# Sequence determinants of predicted binding to a thioredoxin-like fold protein

The target is the thioredoxin-like fold domain-containing protein from Gammaproteobacteria.

Target sequence: MAFITMVKKLGRDGQPCAKCRDVEARMRREGLFEQIDRVVVAQEGDLDSEGMRLAQIYQVERAPFFLVADSNGDVQIYTVYFKLLREVLRPAETKRSIPPGPLFNPSLVN

Starting binder sequence: NRIRRIMKRLLRALFEAQAEIRWYAIKARRSGDEEGAERLERRLREVRRIFRSLLRRLKEYEERQQ

Predicted complex (target, then binder):
Amino acid sequence: MAFITMVKKLGRDGQPCAKCRDVEARMRREGLFEQIDRVVVAQEGDLDSEGMRLAQIYQVERAPFFLVADSNGDVQIYTVYFKLLREVLRPAETKRSIPPGPLFNPSLVN
Amino acid sequence: NRIRRIMKRLLRALFEAQAEIRWYAIKARRSGDEEGAERLERRLREVRRIFRSLLRRLKEYEERQQ
């Protein structure tokens, strides 16, 4: 049972970074974006933007990232979308096959 | 559903409050204000408890709506 925050980085031009756009588009195509409870902006050049403050609090240097709060009050940090998908968004649909990842299948691209 | 929407808004506000309190507790501790940091950390635990309870209630509510 989780409360999911997505943090997106916006460049100085106000556009989301390329990875942020790709991940969000994928979530929308797969009908998974509705599981995101909150979207927060890390504005490049504005250290007081909420997303930049969250990145500092949780010591995250990548975007997009996800904060997953469970009912015990613990927050798990996800910087790799496939891990978020496997562990949070579709745990029951994560396949019978071994999950993709560098530890088990080094030929996969991150 | 209005009740579900209200609960989600409350959860959002409580998550924001936790992040704010944590931010200022970190700043207080780094500036040597240990008593201020401890006070904020106690407040954080109170808000987290409320967040936890509400999140649990929302999931129970959603299960009953199926």
């Amino acid at each position: 049972m989780a409360f999911i925050t997505m943090v997106k980085k916006l460049g100085r031009d106000g556009q989301p970074c390329a990875k942020c756009r790709d991940v969000e588009a994928r979530m929308r195509r797969e009908g998974l974006f509705e599981q995101i409870d909150r979207v927060v902006v890390a504005q490049e050049g504005d250290l007081d933007s909420e997303g930049m403050r969250l990145a500092q609090i949780y010591q995250v240097e990548r975007a997009p990232f996800f904060l997953v709060a469970d009912s015990n009050g613990d927050v798990q940090i996800y910087t790799v979308y496939f891990k978020l998908l496997r562990e949070v968004l579709r745990p029951a649909e994560t396949k019978r096959s071994i999950p993709p990842g560098p530890l088990f299948n080094p030929s996969l691209v991150n | 559903n209005r009740i579900r929407r209200i609960m989600k808004r409350l959860l959002r506000a409580l998550f924001e409050a936790q992040a704010e309190i944590r931010w200022y507790a970190i700043k207080a501790r780094r500036s040597g204000d240990e008593e201020g940091a401890e006070r904020l950390e106690r407040r954080l635990r109170e808000v987290r408890r409320i967040f936890r309870s509400l999140l649990r209630r929302l999931k129970e509510y959603e299960e009953r709506q199926q």

Every structure, contact and binding effect described here is a computed prediction, and none has been measured.

## 1. Glutamate 20 to aspartate

Consider glutamate 20 to aspartate, a mutation in the first helix of the binder. The working design is at this point the starting sequence, and its placement on the target is too uncertain for any contact of Glu20 to be trusted. Relative to this design, the predicted affinity of the mutant for the target is essentially neither raised nor lowered, and glutamate is retained. The mutant is placed no more reliably, so the contacts cannot explain the result. The mutation does preserve the negative charge and shortens the side chain only slightly, which is at least consistent with a small effect.

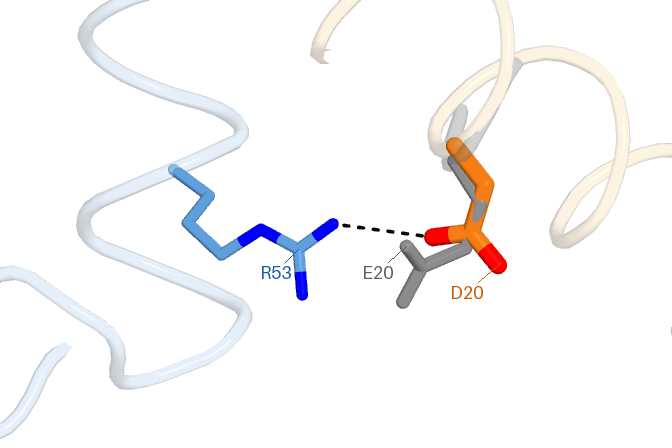
Close-up of glutamate 20 to aspartate, with the old side chain in gray, the new one in orange and the target's Arg53 in blue. Here and below, any dashes link polar atoms that lie close in one sampled model; the text follows the consensus of the predictions, so the two can differ.

## 2. Isoleucine 26 to methionine

The second mutation, isoleucine 26 to methionine, lies further along the first helix. Ile26 has no contact that can be relied on, since the pose remains uncertain. Judged against the working design, the mutation confers improved predicted binding to the target, and methionine 26 is carried forward. The new side chain packs against Gln56 in a helix of the target. Methionine is longer and more flexible than isoleucine while remaining apolar, and this extra reach probably helps it to meet the target's surface.

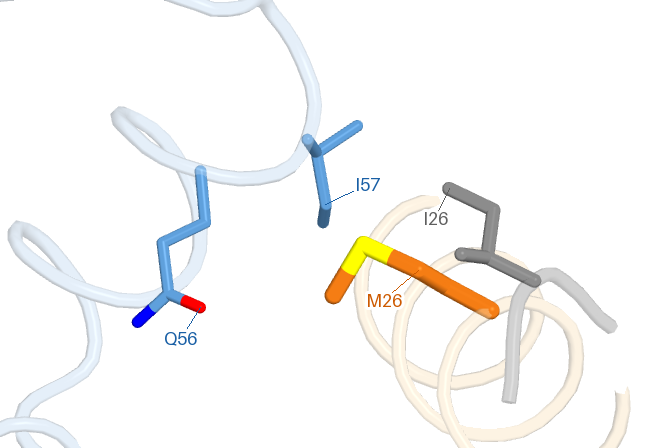
Close-up of isoleucine 26 to methionine, with the target's Gln56 and Ile57.

## 3. Leucine 55 to methionine

Leucine 55 to methionine moves attention to the second helix of the binder. In the working design Leu55 packs on the target's Asp70 and Ser71. Due to the mutation, the predicted interaction is greatly reinforced, and methionine 55 joins the working design. Met55 keeps its contact with Ser71, gives up Asp70, and now packs on Met1, Ala2 and Phe3 at the start of the target chain. Elsewhere, the binder's Phe51 comes to pack on Gly73. A longer apolar side chain appears to suit this largely apolar stretch of the target better than leucine does.

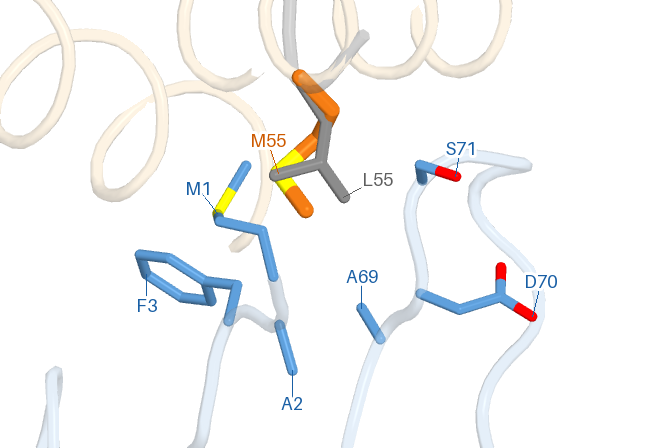
Close-up of leucine 55 to methionine, with the target's Met1, Ala2, Phe3, Ala69, Asp70 and Ser71.

## 4. Arginine 12 to glycine, phenylalanine 51 to methionine and glutamate 62 to aspartate

Consider a triple mutant: arginine 12 to glycine in the first helix, with phenylalanine 51 to methionine and glutamate 62 to aspartate in the second. Arg12 packs on the target's Phe3 and Arg38, close to the latter's like charge, and hydrogen-bonds to the backbone of Asp37. Phe51 packs on Phe3, Ala69 and Gly73, whereas Glu62 only grazes Met1. Relative to the working design, the predicted affinity is essentially neither raised nor lowered, and none of the three mutations is kept.

Gly12 retains only slight contact with Phe3 and Arg38, Met51 has no steady contact, and Asp62 behaves as Glu62 did. The binder's Phe15 exchanges Leu67 for Ala69, Glu16 loses a salt bridge with Arg38, and Met55 leaves Met1. Lys8, however, now packs on Phe3 and Asp37, which may offset part of the loss. The separate effects cannot be resolved here.

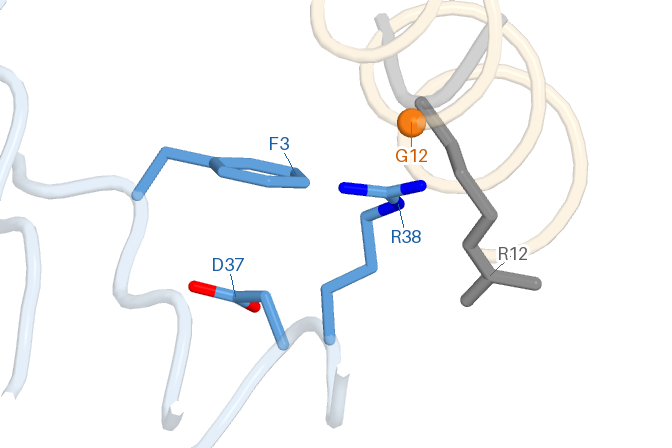
Close-up of arginine 12 to glycine, with the target's Phe3, Asp37 and Arg38.

## 5. Tryptophan 23 to aspartate

Tryptophan 23 to aspartate affects the middle of the first helix, where Trp23 packs on Arg53, Gln56 and Ile57 of a target helix. Judged against the working design, the mutation confers severely diminished predicted binding to the target, and tryptophan stays. The mutant no longer has a reliable pose, so no replacement contacts can be described. The likely reason is the exchange of a large aromatic surface for a small, charged side chain that cannot cover the same area.

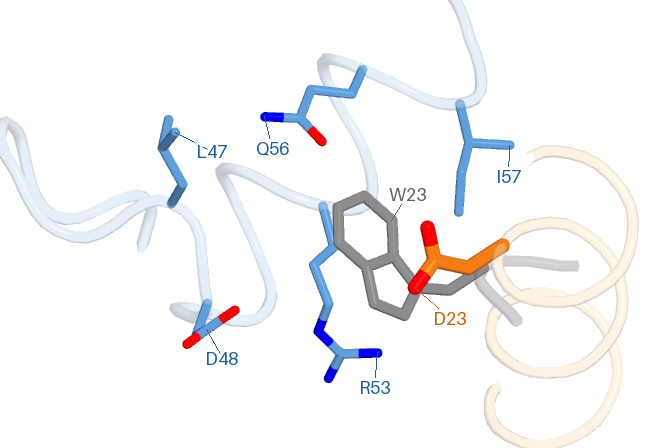
Close-up of tryptophan 23 to aspartate, with the target's Leu47, Asp48, Arg53, Gln56 and Ile57.

## 6. Arginine 12 to lysine

Arginine 12 to lysine returns to a position already seen in the triple mutant, now on its own. Arg12 still packs on the target's Phe3 and Arg38 and hydrogen-bonds to the backbone of Asp37. Due to this mutation, the predicted interaction is left practically undisturbed, and the working design keeps arginine. Lys12 packs on the same two residues but lacks the hydrogen bond. Lysine preserves both the length and the positive charge of the side chain, which plausibly accounts for the small effect.

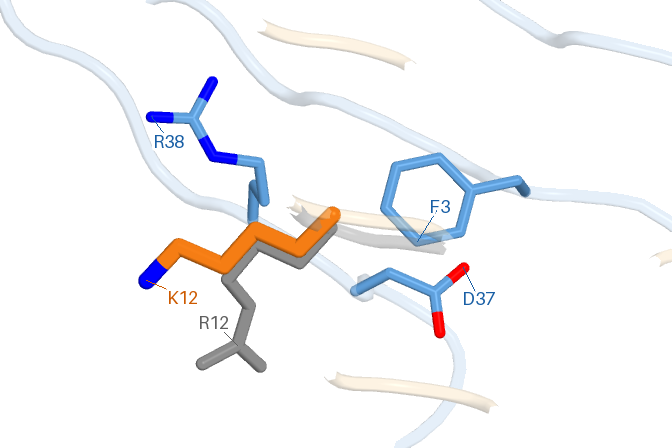
Close-up of arginine 12 to lysine, with the target's Phe3, Asp37 and Arg38.

## 7. Phenylalanine 51 to methionine

Consider phenylalanine 51 to methionine, this time as a single mutation. Phe51 packs on the target's Phe3, Ala69 and Gly73. Relative to the working design, the predicted affinity of the mutant is again about level, neither raised nor lowered to any clear degree, and phenylalanine remains. Met51 makes no steady contact itself. Met55 and Phe15 of the binder both come to pack on Ala69, although Phe15 leaves Leu67 and Glu16 loses its salt bridge with Arg38. These neighbouring apolar side chains possibly compensate for the contacts lost at position 51.

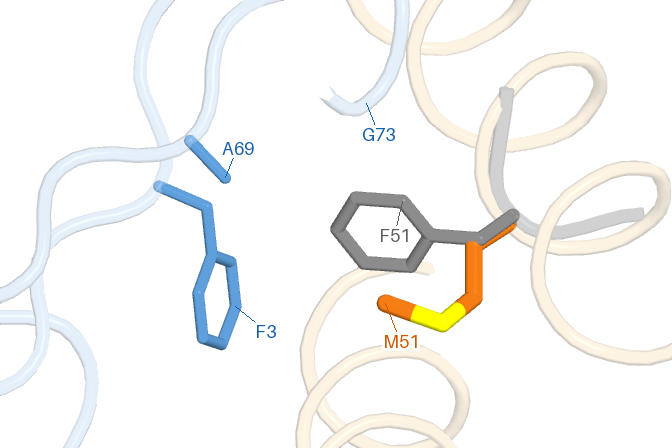
Close-up of phenylalanine 51 to methionine, with the target's Phe3, Ala69 and Gly73.

## 8. Glutamate 16 to arginine

Glutamate 16 to arginine reverses a charge in the first helix. Glu16 packs on the target's Arg38 and forms a salt bridge with it. Judged against the working design, the mutation confers improved predicted binding to the target, and arginine 16 is carried forward. Arg16 still packs on Arg38, but the salt bridge is gone and two positive charges now lie close together. By charge alone the opposite result would be expected, so the listed contacts do not explain this one.

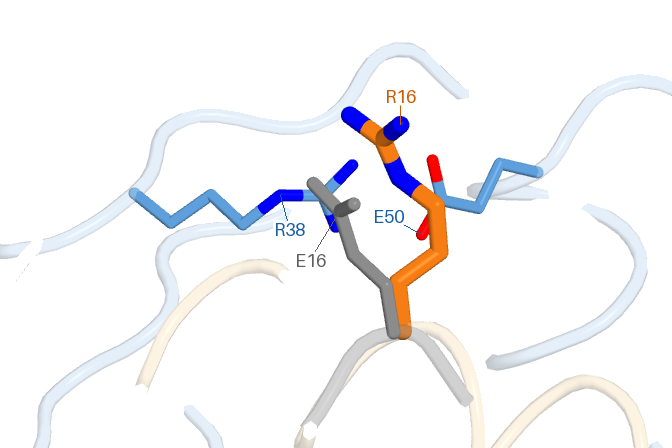
Close-up of glutamate 16 to arginine, with the target's Arg38 and Glu50.

## 9. Arginine 48 to lysine

Arginine 48 to lysine is a conservative mutation in the second helix, where Arg48 packs on the target's Gly73. Due to the mutation, the predicted interaction is neither noticeably reinforced nor undermined, and arginine is retained. Lys48 has no steady contact with the target. The positive charge is preserved, and the packing on Gly73 seems to contribute little by itself.

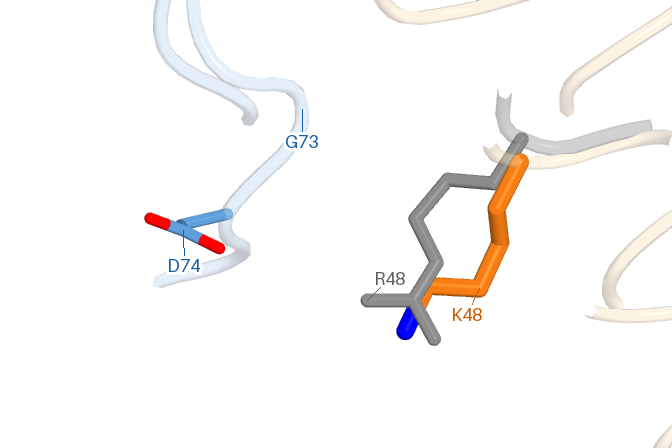
Close-up of arginine 48 to lysine, with the target's Gly73 and Asp74.

## 10. Phenylalanine 51 to tyrosine

Consider phenylalanine 51 to tyrosine, which keeps the aromatic ring and adds a hydroxyl group. Phe51 packs on the target's Phe3, Ala69 and Gly73, as before. Relative to the working design, the predicted affinity of this mutant is lowered drastically, and phenylalanine stays. Tyr51 packs only on Gly73, and Met55 loses its contact with Phe3. A new salt bridge between the binder's Arg16 and the target's Glu50 does not make up for this. The added polar group probably fits poorly beside Phe3 and Ala69, a view compatible with the tolerance of apolar methionine at the same position.

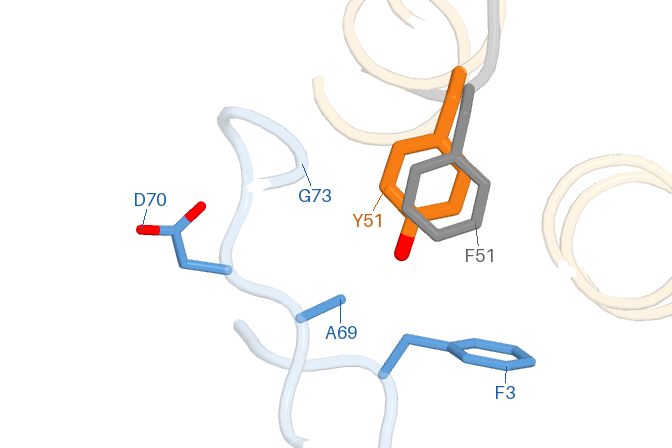
Close-up of phenylalanine 51 to tyrosine, with the target's Phe3, Ala69, Asp70 and Gly73.

## 11. Lysine 59 to aspartate

Lysine 59 to aspartate reverses a charge near the end of the second helix, where Lys59 packs on the target's Met1. Judged against the working design, the mutation confers no appreciable change in predicted binding, and lysine is kept for now. Asp59 also packs on Met1 and adds a hydrogen bond to its backbone, while Met55 gives up its own contact with Met1. The gain and the loss may roughly cancel.

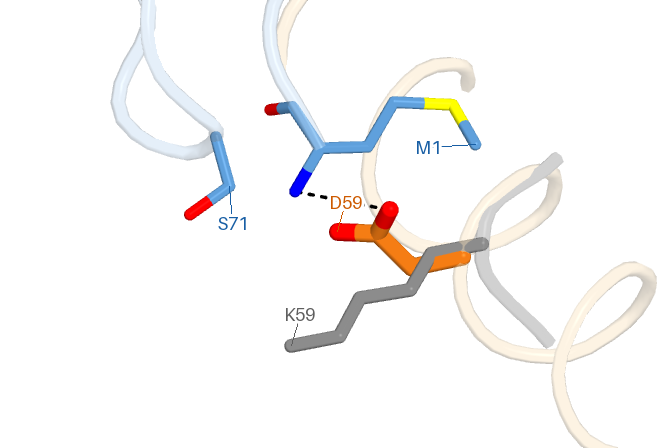
Close-up of lysine 59 to aspartate, with the target's Met1 and Ser71.

## 12. Alanine 19 to tyrosine

Alanine 19 to tyrosine places a large aromatic side chain in the first helix, at a point where Ala19 only brushes the target's Leu54 and Ile57. Due to the mutation, the predicted interaction is hardly altered, and alanine remains. Tyr19 packs on Leu54 and Tyr58 and hydrogen-bonds to Tyr58. The binder's Phe15 also reaches Thr5, and Met26 reaches Ile57. The contacts alone do not show why these additions bring no clear benefit.

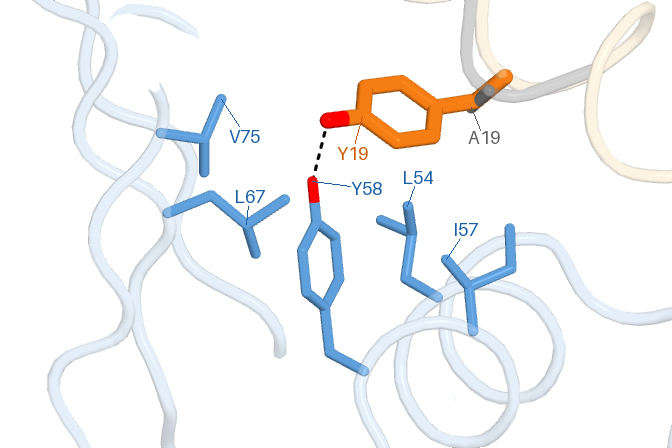
Close-up of alanine 19 to tyrosine, with the target's Leu54, Ile57, Tyr58, Leu67 and Val75.

## 13. Tyrosine 24 to tryptophan, arginine 48 to proline and glutamate 62 to aspartate

Consider a second triple mutant: tyrosine 24 to tryptophan in the first helix, with arginine 48 to proline and glutamate 62 to aspartate in the second. Tyr24 makes slight contact with the target's Arg53, Arg48 packs on Gly73, and Glu62 packs on Met1. Relative to the working design, the predicted affinity is lowered by a wide margin, and all three mutations are dropped.

Trp24 and Pro48 have no steady contact, and Asp62 only skims Met1. Lysine 48 lost the same Gly73 contact without clear penalty, so that loss alone is an unlikely cause. Proline generally fits poorly within a helix and is a reasonable suspect, but the combination does not isolate it.

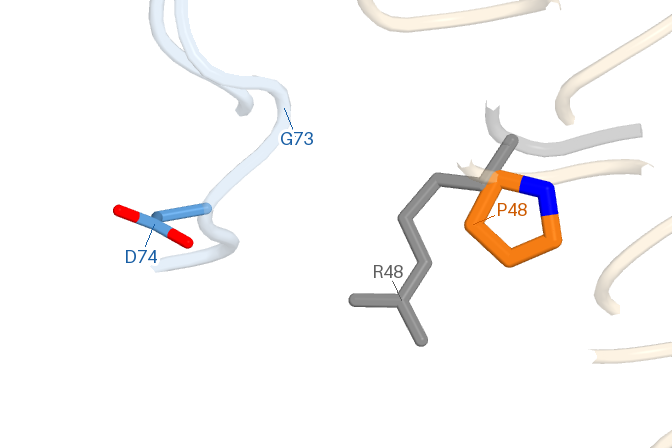
Close-up of arginine 48 to proline, with the target's Gly73 and Asp74.

## 14. Glutamine 18 to arginine, arginine 22 to methionine and lysine 59 to glutamate

Three mutations are made together: glutamine 18 to arginine and arginine 22 to methionine in the first helix, and lysine 59 to glutamate in the second. Gln18 has no steady contact, Arg22 packs on the target's Ile57, and Lys59 packs on Met1. Judged against the working design, the set confers improved predicted binding to the target, and all three mutations are carried forward.

Arg18 hydrogen-bonds to the backbone of Gly73. Met22 still packs on Ile57, and Glu59 still packs on Met1 while gaining a hydrogen bond to Ser71. Met55 also recovers its contact with Asp70. The new polar contacts probably contribute, but the gain cannot be assigned to any one mutation.

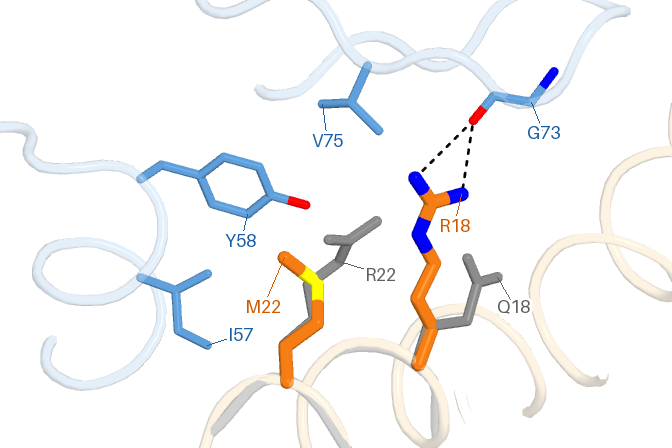
Close-up of arginine 22 to methionine and glutamine 18 to arginine, with the target's Ile57, Tyr58, Gly73 and Val75.

## 15. Isoleucine 6 to glycine

Isoleucine 6 to glycine removes a whole side chain near the start of the first helix. Ile6 has no steady contact with the target. Due to the mutation, the predicted interaction is essentially undisturbed, and isoleucine is retained. Gly6 makes no steady contact either, so the small effect is most simply attributed to a position away from the interface.

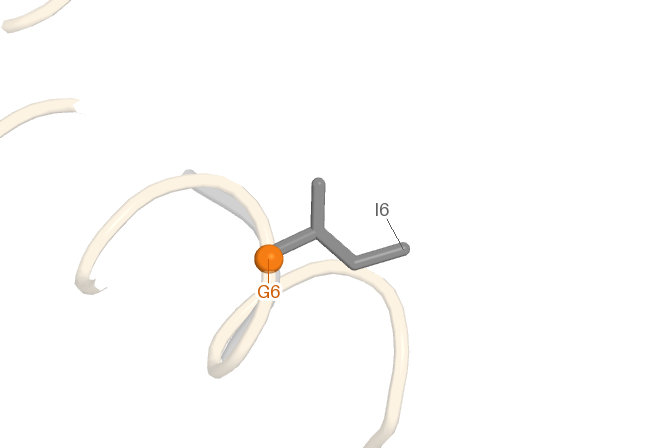
Close-up of isoleucine 6 to glycine, where no target residue is close enough to be drawn.

## 16. Tyrosine 24 to leucine, arginine 56 to proline and glutamate 59 to methionine

Consider a further triple mutant: tyrosine 24 to leucine in the first helix, with arginine 56 to proline and glutamate 59 to methionine in the second. Tyr24 barely meets the target's Arg53, Arg56 hydrogen-bonds to Asn72, and Glu59 packs on Met1 and hydrogen-bonds to Ser71. Relative to the working design, the predicted affinity is very markedly lowered, and none of the mutations is kept.

Leu24 and Pro56 have no steady contact, and Met59 keeps only the packing on Met1. Phe51 leaves Phe3 and Ala69, and Met55 leaves Asp70. Phe15 gains Ala69, Met26 gains Gln56, and Arg48 forms a salt bridge with Asp74, but these gains evidently do not compensate. The loss of two polar side chains is a likely contributor, though the mutations are not separated.

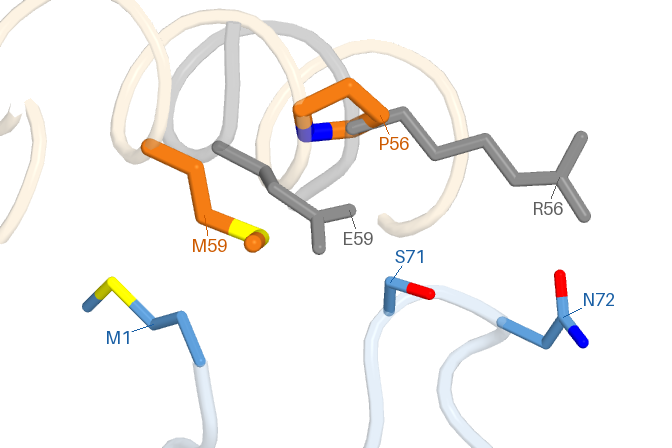
Close-up of glutamate 59 to methionine and arginine 56 to proline, with the target's Met1, Ser71 and Asn72.

## The final design

The best design overall is the mutant obtained in section 14. It differs from the starting sequence by arginine 16, arginine 18, methionine 22, methionine 26, methionine 55 and glutamate 59. Its predicted binding is far better than that of the starting design, and its pose is now confident.

Final binder sequence: NRIRRIMKRLLRALFRARAEIMWYAMKARRSGDEEGAERLERRLREVRRIFRSLMRRLEEYEERQQ

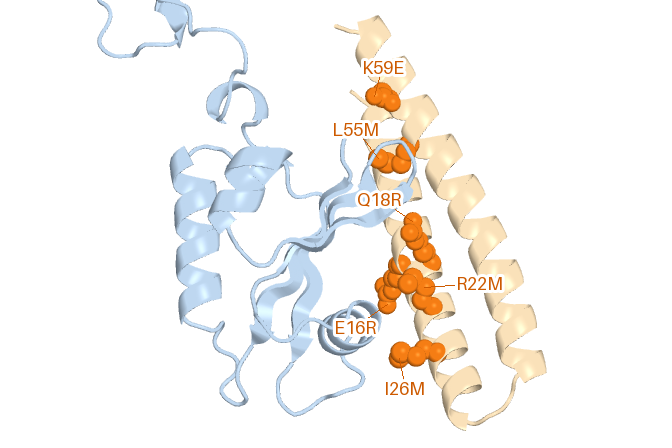
The whole final complex, with the target in pale blue, the binder in pale orange and the side chains that differ from the start as orange spheres.

## What this target wants from a binder

The predictions favor two apolar centres, framed by polar contacts. In the first helix, position 23 calls for a large aromatic side chain against the target's Arg53, Gln56 and Ile57; aspartate there is heavily penalized. In the second, position 55 favors long, flexible methionine over leucine, against the segment from Met1 to Phe3 and the nearby Asp70 and Ser71. Position 51 should stay apolar: phenylalanine and methionine are predicted to perform alike, whereas tyrosine is much worse. Methionine is also favored over isoleucine at position 26.

Around these centres, position 12 accepts arginine or lysine, and position 16 favors arginine over glutamate for reasons the contacts leave open. Arginine 18, methionine 22 and glutamate 59 are favored as a group, with their individual shares unknown. Lysine 48 serves as well as arginine, and position 6 tolerates glycine.

The advice on what to avoid is firmest for a charge at position 23 and a hydroxyl group at position 51. Proline at positions 48 and 56 is best avoided too, although each was tested only alongside other mutations, including a change at Tyr24. Finally, added contacts alone are a poor guide, since tyrosine 19 gains several without a clear predicted benefit.